# Minibinder design against a Flavobacteriales galactoside O-acetyltransferase

The starting design is a three-helix minibinder of 72 residues that lies along the helical N-terminal stretch of its target, a galactoside O-acetyltransferase from Flavobacteriales.

Target sequence, possibly a single domain: MIYDFFEKISRMKQLFLLKRHPNVYFEDLKLGVGNRFILDKDLKKLSIGPAADFRNYTSILISKNATLEIGSHFFMNNFCSINCLEYISIGNNTLFGENVKLYDHNHLYETSPTMKVYPSLFSKAPIKIGSNCWLGSNVTVLKGVTIGDNCIIGAGCTIYKDVPPNTQVINKQDLLFRDFK

Starting design: EAERYRAQAAQLFADLDEVAEAAEQGYDEDTLRRMDLVFDEMNQLGLDLYQTAVNTGSPELMRVFAAITRSL

In silico complex, binder last:
Amino acid sequence: MIYDFFEKISRMKQLFLLKRHPNVYFEDLKLGVGNRFILDKDLKKLSIGPAADFRNYTSILISKNATLEIGSHFFMNNFCSINCLEYISIGNNTLFGENVKLYDHNHLYETSPTMKVYPSLFSKAPIKIGSNCWLGSNVTVLKGVTIGDNCIIGAGCTIYKDVPPNTQVINKQDLLFRDFK
Amino acid sequence: EAERYRAQAAQLFADLDEVAEAAEQGYDEDTLRRMDLVFDEMNQLGLDLYQTAVNTGSPELMRVFAAITRSL
Repeated sequence: MIYDFFEKISRMKQLFLLKRHPNVYFEDLKLGVGNRFILDKDLKKLSIGPAADFRNYTSILISKNATLEIGSHFFMNNFCSINCLEYISIGNNTLFGENVKLYDHNHLYETSPTMKVYPSLFSKAPIKIGSNCWLGSNVTVLKGVTIGDNCIIGAGCTIYKDVPPNTQVINKQDLLFRDFK
Repeated sequence: EAERYRAQAAQLFADLDEVAEAAEQGYDEDTLRRMDLVFDEMNQLGLDLYQTAVNTGSPELMRVFAAITRSL
């Protein structure tokens, strides 16, 4: 009851910030609760085509000089995350299951003489996802990947190379069953 | 009491409209600070109304709270 009130206030604040950002363009956006927009004031562009539907607890981060373009009738289910440091595009009528992740970047690191990660330095390459795609739950798309139109990406896949159009990617597993004795 | 809470909510929505209009003139830190204050006051109003409705067992105040929540 009272927590629903606070969540709705937070959603209203997020929509207010979106409407006031000078490089953000959207119309007819349906937005659930618990969503976060982490938008650099100097982002290059965020565009969201009409009839987009973001369910609950999604996160969109867009860095300085980065571009995120989303077509019409895009749907993303709960807990999806789009972290855009350079360029991500998503076509029309594309659907994300729950907890889909897009990362157009990776931290820089060294392996010699010992492993070291540089938290503020990134390698970046664009992600492009076509129209009429269905990305299953828990799919991760890594930097530099192009997914063509009319694709189905099986749940749990990590996509690290291009997917041609009209393609289904299957997450093949080999289960081991052990009885409780 | 119900009318007072409704009037306070209406004033806060009007304040938000005023901040929104100022933001179209410039996207600056003062406008963002004013926006934060309005949203903080909305949260405080909701908490006050909810606690008062529960403490007094008032169905009317709870209906006001539900109506404001639904309008968000």

Binder helix 1 and the following loop meet target M12, F16, R20 and H21. Helix 2 runs from target L17 back to M1, with a salt bridge from binder D36 to target K13. Helix 3 and the tail cover target residues from M1 to M12.

All structures and binding changes here are computed from predicted interfaces, and none is measured. Each mutant is made from, and compared with, the best design so far, called the working design.

1. Against the target, F39W, M42Y, F65L and L72I make for a far worse predicted binder. The mutant cannot be placed reliably, so its contacts are unknown. In the working design, F39 covers target M12, K13 and F16, M42 meets target I9, and F65 and L72 both touch target F5. Enlarging the first pair while reshaping the second may spoil the nonpolar fit.

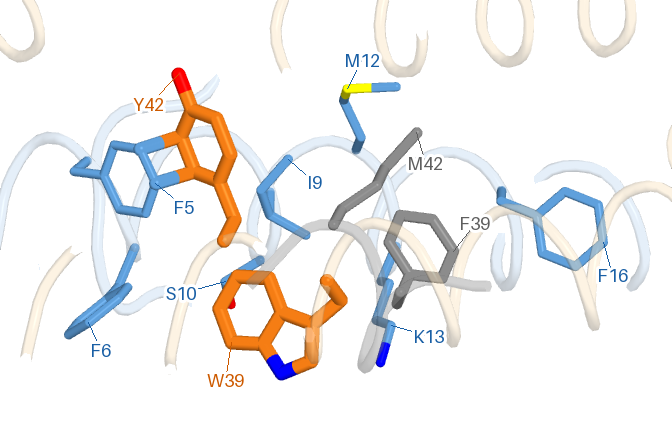
Binder F39W and M42Y beside target F5, F6, I9, S10, M12, K13 and F16, with old side chains gray, new ones orange and target residues blue. Throughout, dashed lines are the polar contacts of just the one model drawn; only those that persist from model to model count as bonds in the text.

2. A20S, L32M, M42L and F65I may render the binder less potent than the working design, by prediction. In helix 3, F65 spans target M1, I2 and F5, whereas I65 keeps only M1. In helix 1, S20 grazes target F16 where alanine packs against it. L42 retains target I9 and M32 reaches target R20. Thinner nonpolar coverage plausibly outweighs the gains.

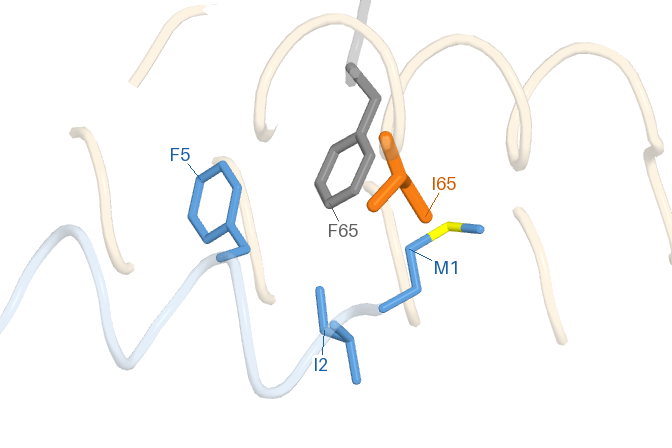
Binder F65I with target M1, I2 and F5.

3. When you put A20L and T69N into the binder, predicted affinity falls. L20 still touches target F16. In helix 3, N69 keeps threonine's contacts with target F5 and K8 and adds a hydrogen bond to target D4. However, binder L16 leaves target F16 and binder M35 leaves target L17, suggesting that the larger leucine disturbs neighboring packing.

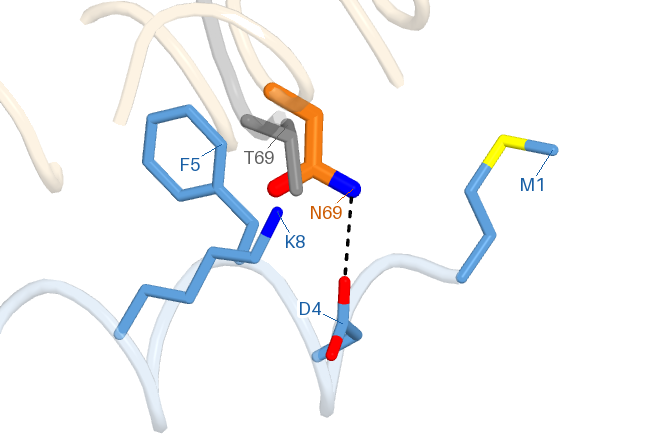
Binder T69N with target M1, D4, F5 and K8.

4. F13H, L16R, N43S and G46E make for a far worse binder in the model. No dependable pose emerges. The original F13 and L16 in helix 1 rest on target M12, while in helix 2 N43 meets target F6 and I9, and G46 skims target I2 and F5. Bringing polar and charged groups to this greasy surface probably costs water contacts that nothing replaces.

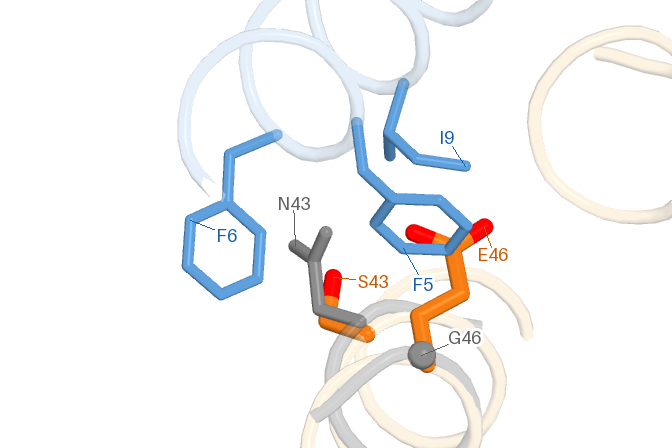
Binder N43S and G46E near target F5, F6 and I9, with the mutant overlaid on the earlier design's pose.

5. Q8S and L37E may render the binder more potent, according to the prediction. Neither position, in helices 1 and 2 respectively, touches the target consistently before or after. Binder A20 gains a contact with target R20, but the contacts offer no direct explanation. Both mutations enter the working design.

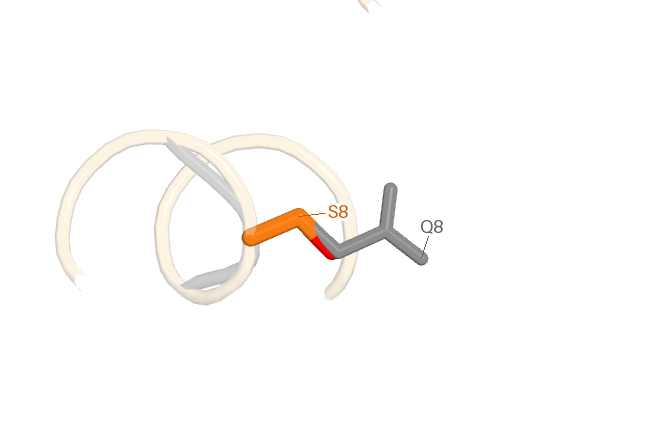
Binder Q8S, with the old binder overlaid on the new pose and no target residue close enough to draw.

6. With A23D, L32D, D36E and E37L in the binder, computed affinity falls. D23 in helix 1 and D32 in helix 2 each form a salt bridge with target R20, and E36 preserves the one with target K13. Meanwhile binder A20 and Y27 lose target R20, and binder F13 loses target M12. The new charge pairs may not repay that packing, and E37L also undoes part of the previous change.

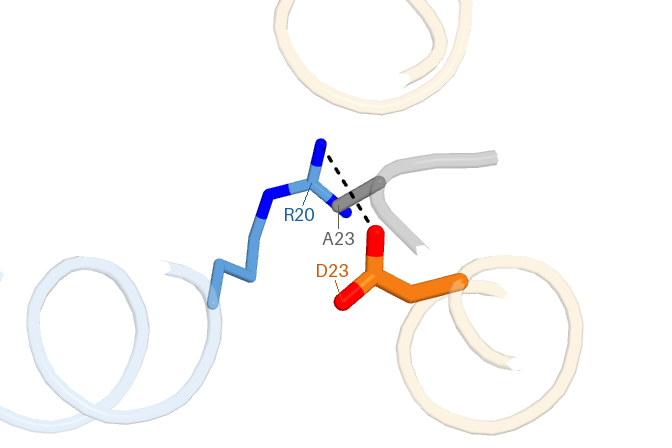
Binder A23D with target R20.

7. Against the target, N43L and F65Y make for a far worse predicted binder. L43 trades target I9 for F5 while keeping F6. Y65 still packs against target I2 and F5, but now meets target M1 through a hydrogen bond to its backbone. The contacts change little for so large a drop; a hydroxyl in a nonpolar site and the lost I9 contact are both possible costs.

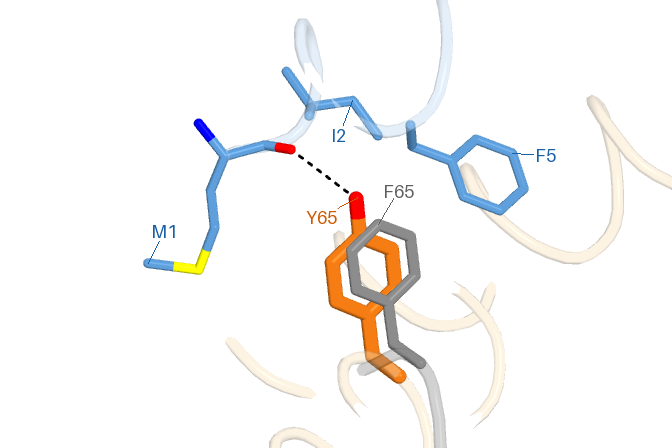
Binder F65Y with target M1, I2 and F5.

8. A20Q and Y50L are predicted to leave the binder far less potent. Q20 keeps target F16 but loses R20, and L50 in helix 2 keeps target I2 but loses M1. Binder F13, V19 and A23 also lose contacts, while others form elsewhere. As with leucine, a larger residue at binder position 20 may keep helix 1 from settling.

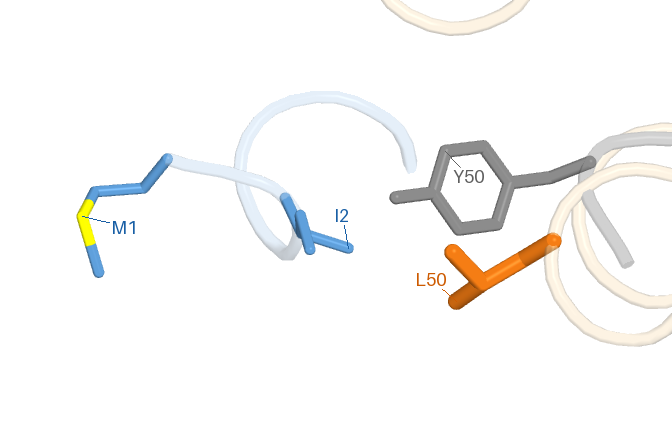
Binder Y50L with target M1 and I2.

9. When you put A23S and E24D into the binder, modelled affinity rises. Near the end of helix 1, S23 packs against target R20 as alanine does. E24 has no lasting contact, but D24 forms a salt bridge with that arginine. The shorter acid seems to place its charge well without displacing existing packing. Both mutations are carried forward.

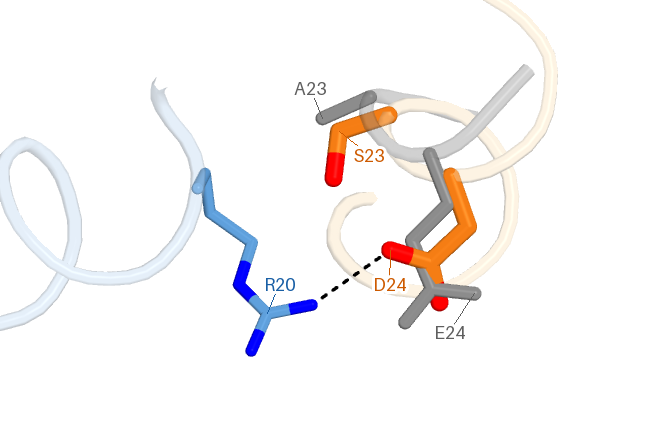
Binder A23S and E24D with target R20.

10. S23E, Y27I, D36W and N43L make for a much poorer binder in the prediction. In the loop, Y27 spans target R20, H21, P22 and K41, while I27 reaches only R20. W36 packs against target K13, F16 and L17 but gives up the salt bridge, and L43 again loses target I9. E23 leaves target R20 to touch F16 and pair with K19. The new contacts apparently cannot cover these losses.

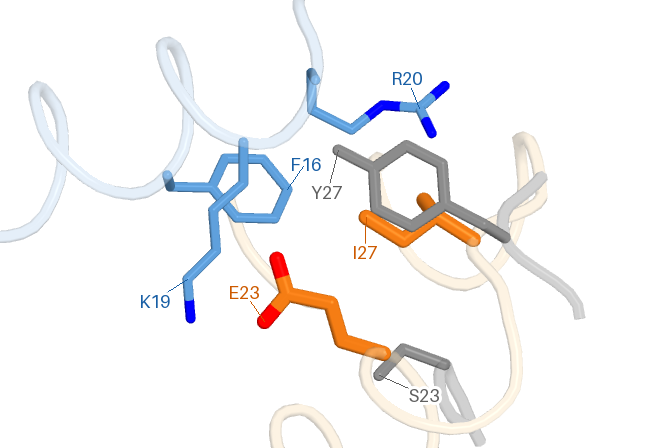
Binder Y27I and S23E with target F16, K19 and R20, the old binder overlaid on the new pose.

11. S23A, G26D, E29D and I68V may render the binder more potent in the model. D29 in helix 2 reaches target K41, whereas E29 has no stable partner. The restored A23 stays on target R20, D26 in the loop makes no steady contact, and V68 only brushes target F5, like isoleucine. An acid near the lysine is a plausible benefit, though it is not tested alone. All four mutations join the working design.

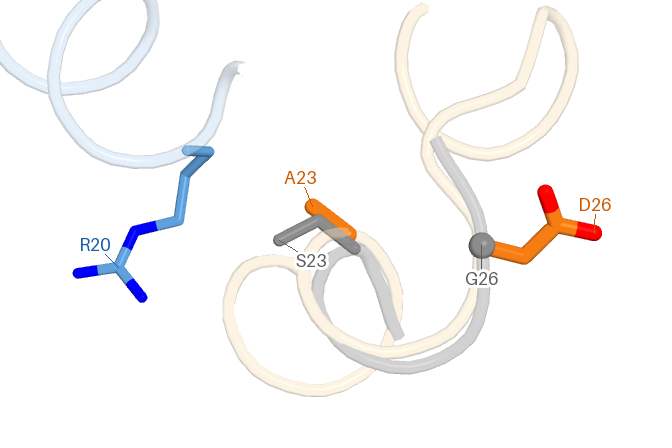
Binder S23A and G26D with target R20.

12. Put A20Y and F39N into the binder and predicted affinity falls sharply. N39 touches only target I9, abandoning the M12, K13 and F16 patch that phenylalanine covers. Y20 now occupies that patch and hydrogen-bonds to the backbone of target K13, while binder L16 and V19 lose target F16. A ring supplied from helix 1 appears to be a poor substitute for one on helix 2.

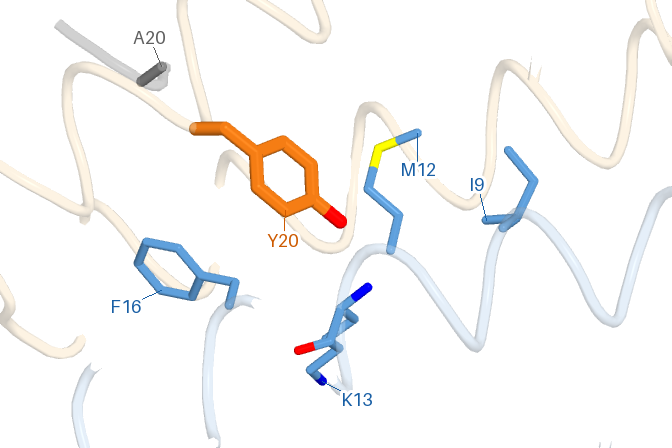
Binder A20Y with target I9, M12, K13 and F16, the old binder overlaid on the new pose.

13. Against the target, Y27F and M35F make for a worse predicted binder. F27 keeps the tyrosine's partners and adds target L17. In helix 2, F35 keeps target F16 and L17 and adds K13. Yet binder V19 loses target F16, and binder T69 loses its backbone hydrogen bond to target K8. A rigid ring in place of flexible methionine may shift the fit, though the missing tyrosine hydroxyl could also matter.

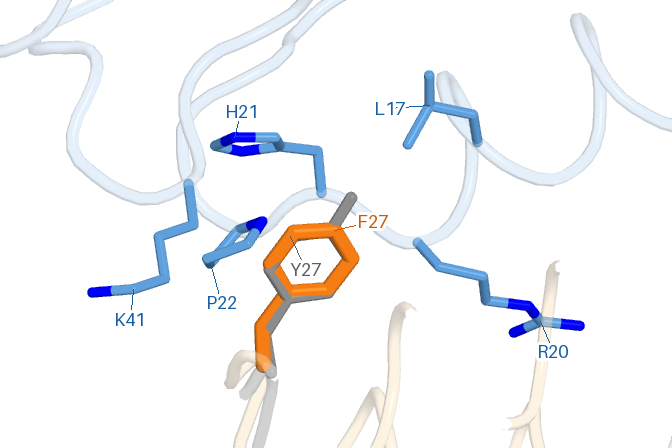
Binder Y27F with target L17, R20, H21, P22 and K41.

14. A23G and Y27N are expected to render the binder far less potent than the working design. G23 hardly reaches target R20, which alanine packs against. N27 touches that arginine and hydrogen-bonds to its backbone, but gives up target H21, P22 and K41. Binder D29 also loses target K41. Losing the broad ring probably loosens this end, and glycine may weaken the helix.

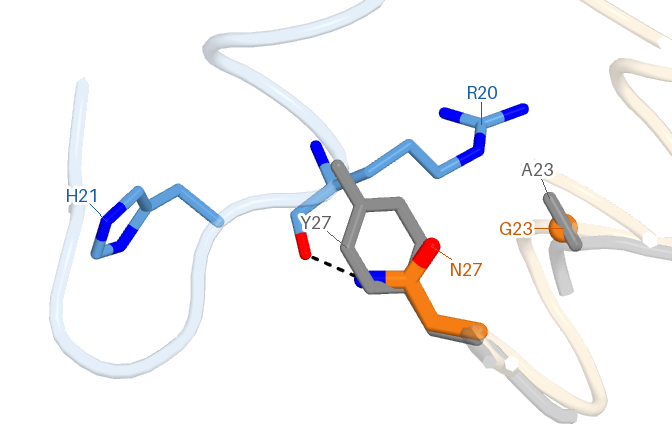
Binder Y27N and A23G with target R20 and H21, the old binder overlaid on the new pose.

15. When you put Q44S and V68I into the binder, predicted affinity roughly holds. Position 44 in helix 2 has no regular partner either way, and position 68 grazes target F5 with either side chain. Binder L72 picks up target M12. Both mutated sites appear peripheral, and the working design is unchanged.

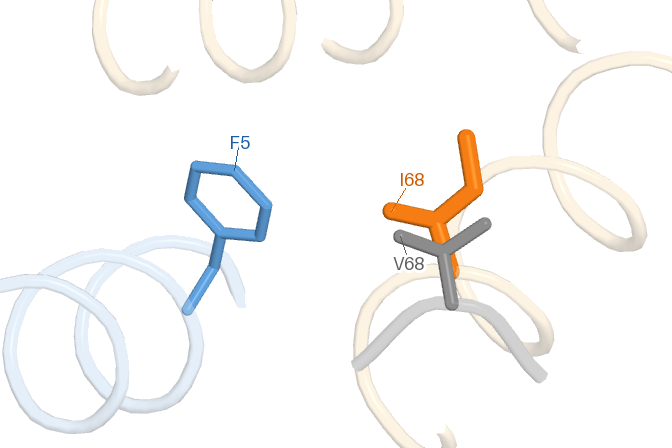
Binder V68I with target F5.

16. M35L and R70M make for a worse binder by computation. L35 touches target F16 and L17 just as methionine does. M70 in helix 3 loses arginine's light contact with target K8, and neighboring T69 loses its backbone hydrogen bond to that lysine. Either the lost bond or the poorer fit of a branched side chain at 35 could account for the drop.

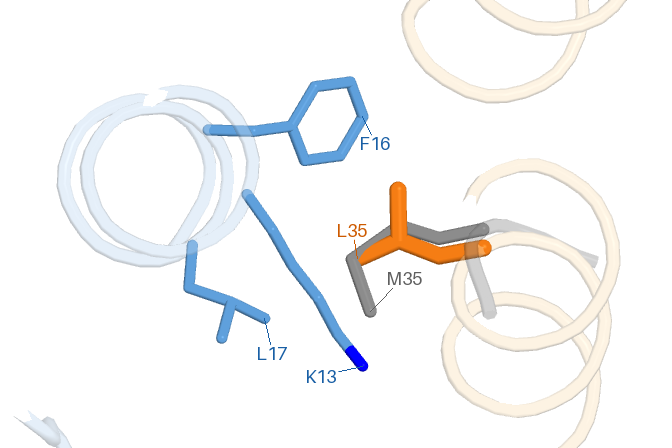
Binder M35L with target K13, F16 and L17.

17. D24K, D29E, M35L and V68I may render the binder far less potent, as modelled. K24 loses the salt bridge to target R20, and E29 only skims target K41, which D29 packs against. L35 and I68 keep their predecessors' contacts, while binder F13, V19 and A20 lose contacts along helix 1. Replacing an acid with lysine beside an arginine is a likely contributor.

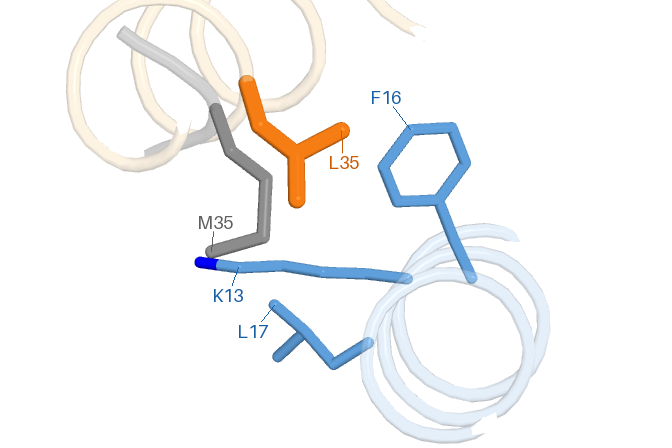
Binder M35L near target K13, F16 and L17.

18. With L16I and D24W in the binder, predicted affinity falls steeply. I16 stays on target F16, but W24 has no steady contact, so the salt bridge to target R20 disappears. Binder F13 also leaves target M12. This fits a role for the acid at 24, although isoleucine's branching close to the backbone may also disturb helix 1.

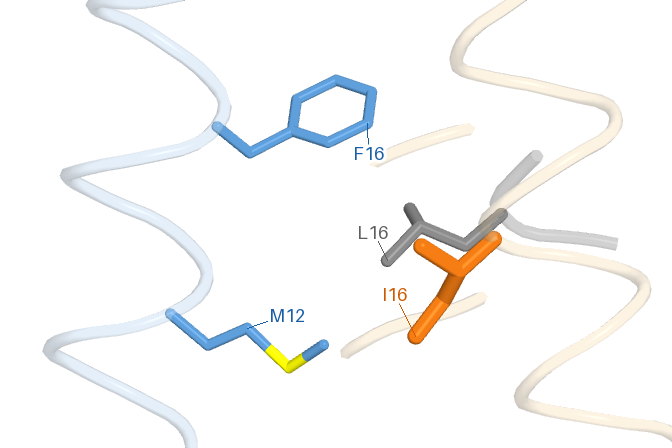
Binder L16I with target M12 and F16.

The best design overall is mutant 11, which carries Q8S, E24D, G26D, E29D, L37E and I68V relative to the start. It is predicted to bind far better than the starting design, with a confidently modelled interface.

Final design: EAERYRASAAQLFADLDEVAEAADQDYDDDTLRRMDEVFDEMNQLGLDLYQTAVNTGSPELMRVFAAVTRSL

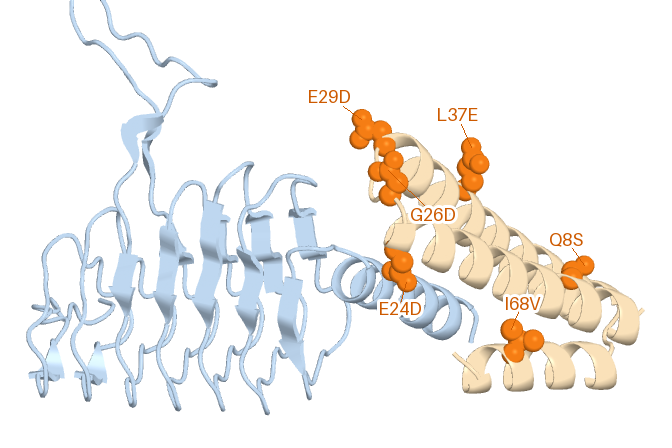
The final complex, with the target pale blue, the binder pale orange and side chains that differ from the start as orange spheres.

The predictions favor continuous nonpolar coverage of the target helix. Binder F39 covers target M12, K13 and F16, supported by F13, L16, V19 and a flexible M35. Toward the target's N terminus, binder M42, N43, L47 and Y50 cover target I9, F6 and I2, while F65, T69 and L72 gather around target F5. Small residues are favored at binder positions 20 and 23, with alanine at 20 and alanine or serine at 23. A broad tyrosine at 27 spans target R20, H21, P22 and K41.

Beside this packing, the predictions favor short acids facing basic residues: binder D24 at target R20, D29 near target K41 and D36 at target K13. They disfavor mutants that enlarge position 20, remove the rings at 27, 39 or 65, put leucine at 43, or drop the acid at 24. Extra salt bridges and hydrogen bonds tend not to help when existing packing is lost, particularly binder F13 against target M12. Every mutant combines several mutations, so these preferences for individual positions remain inferences.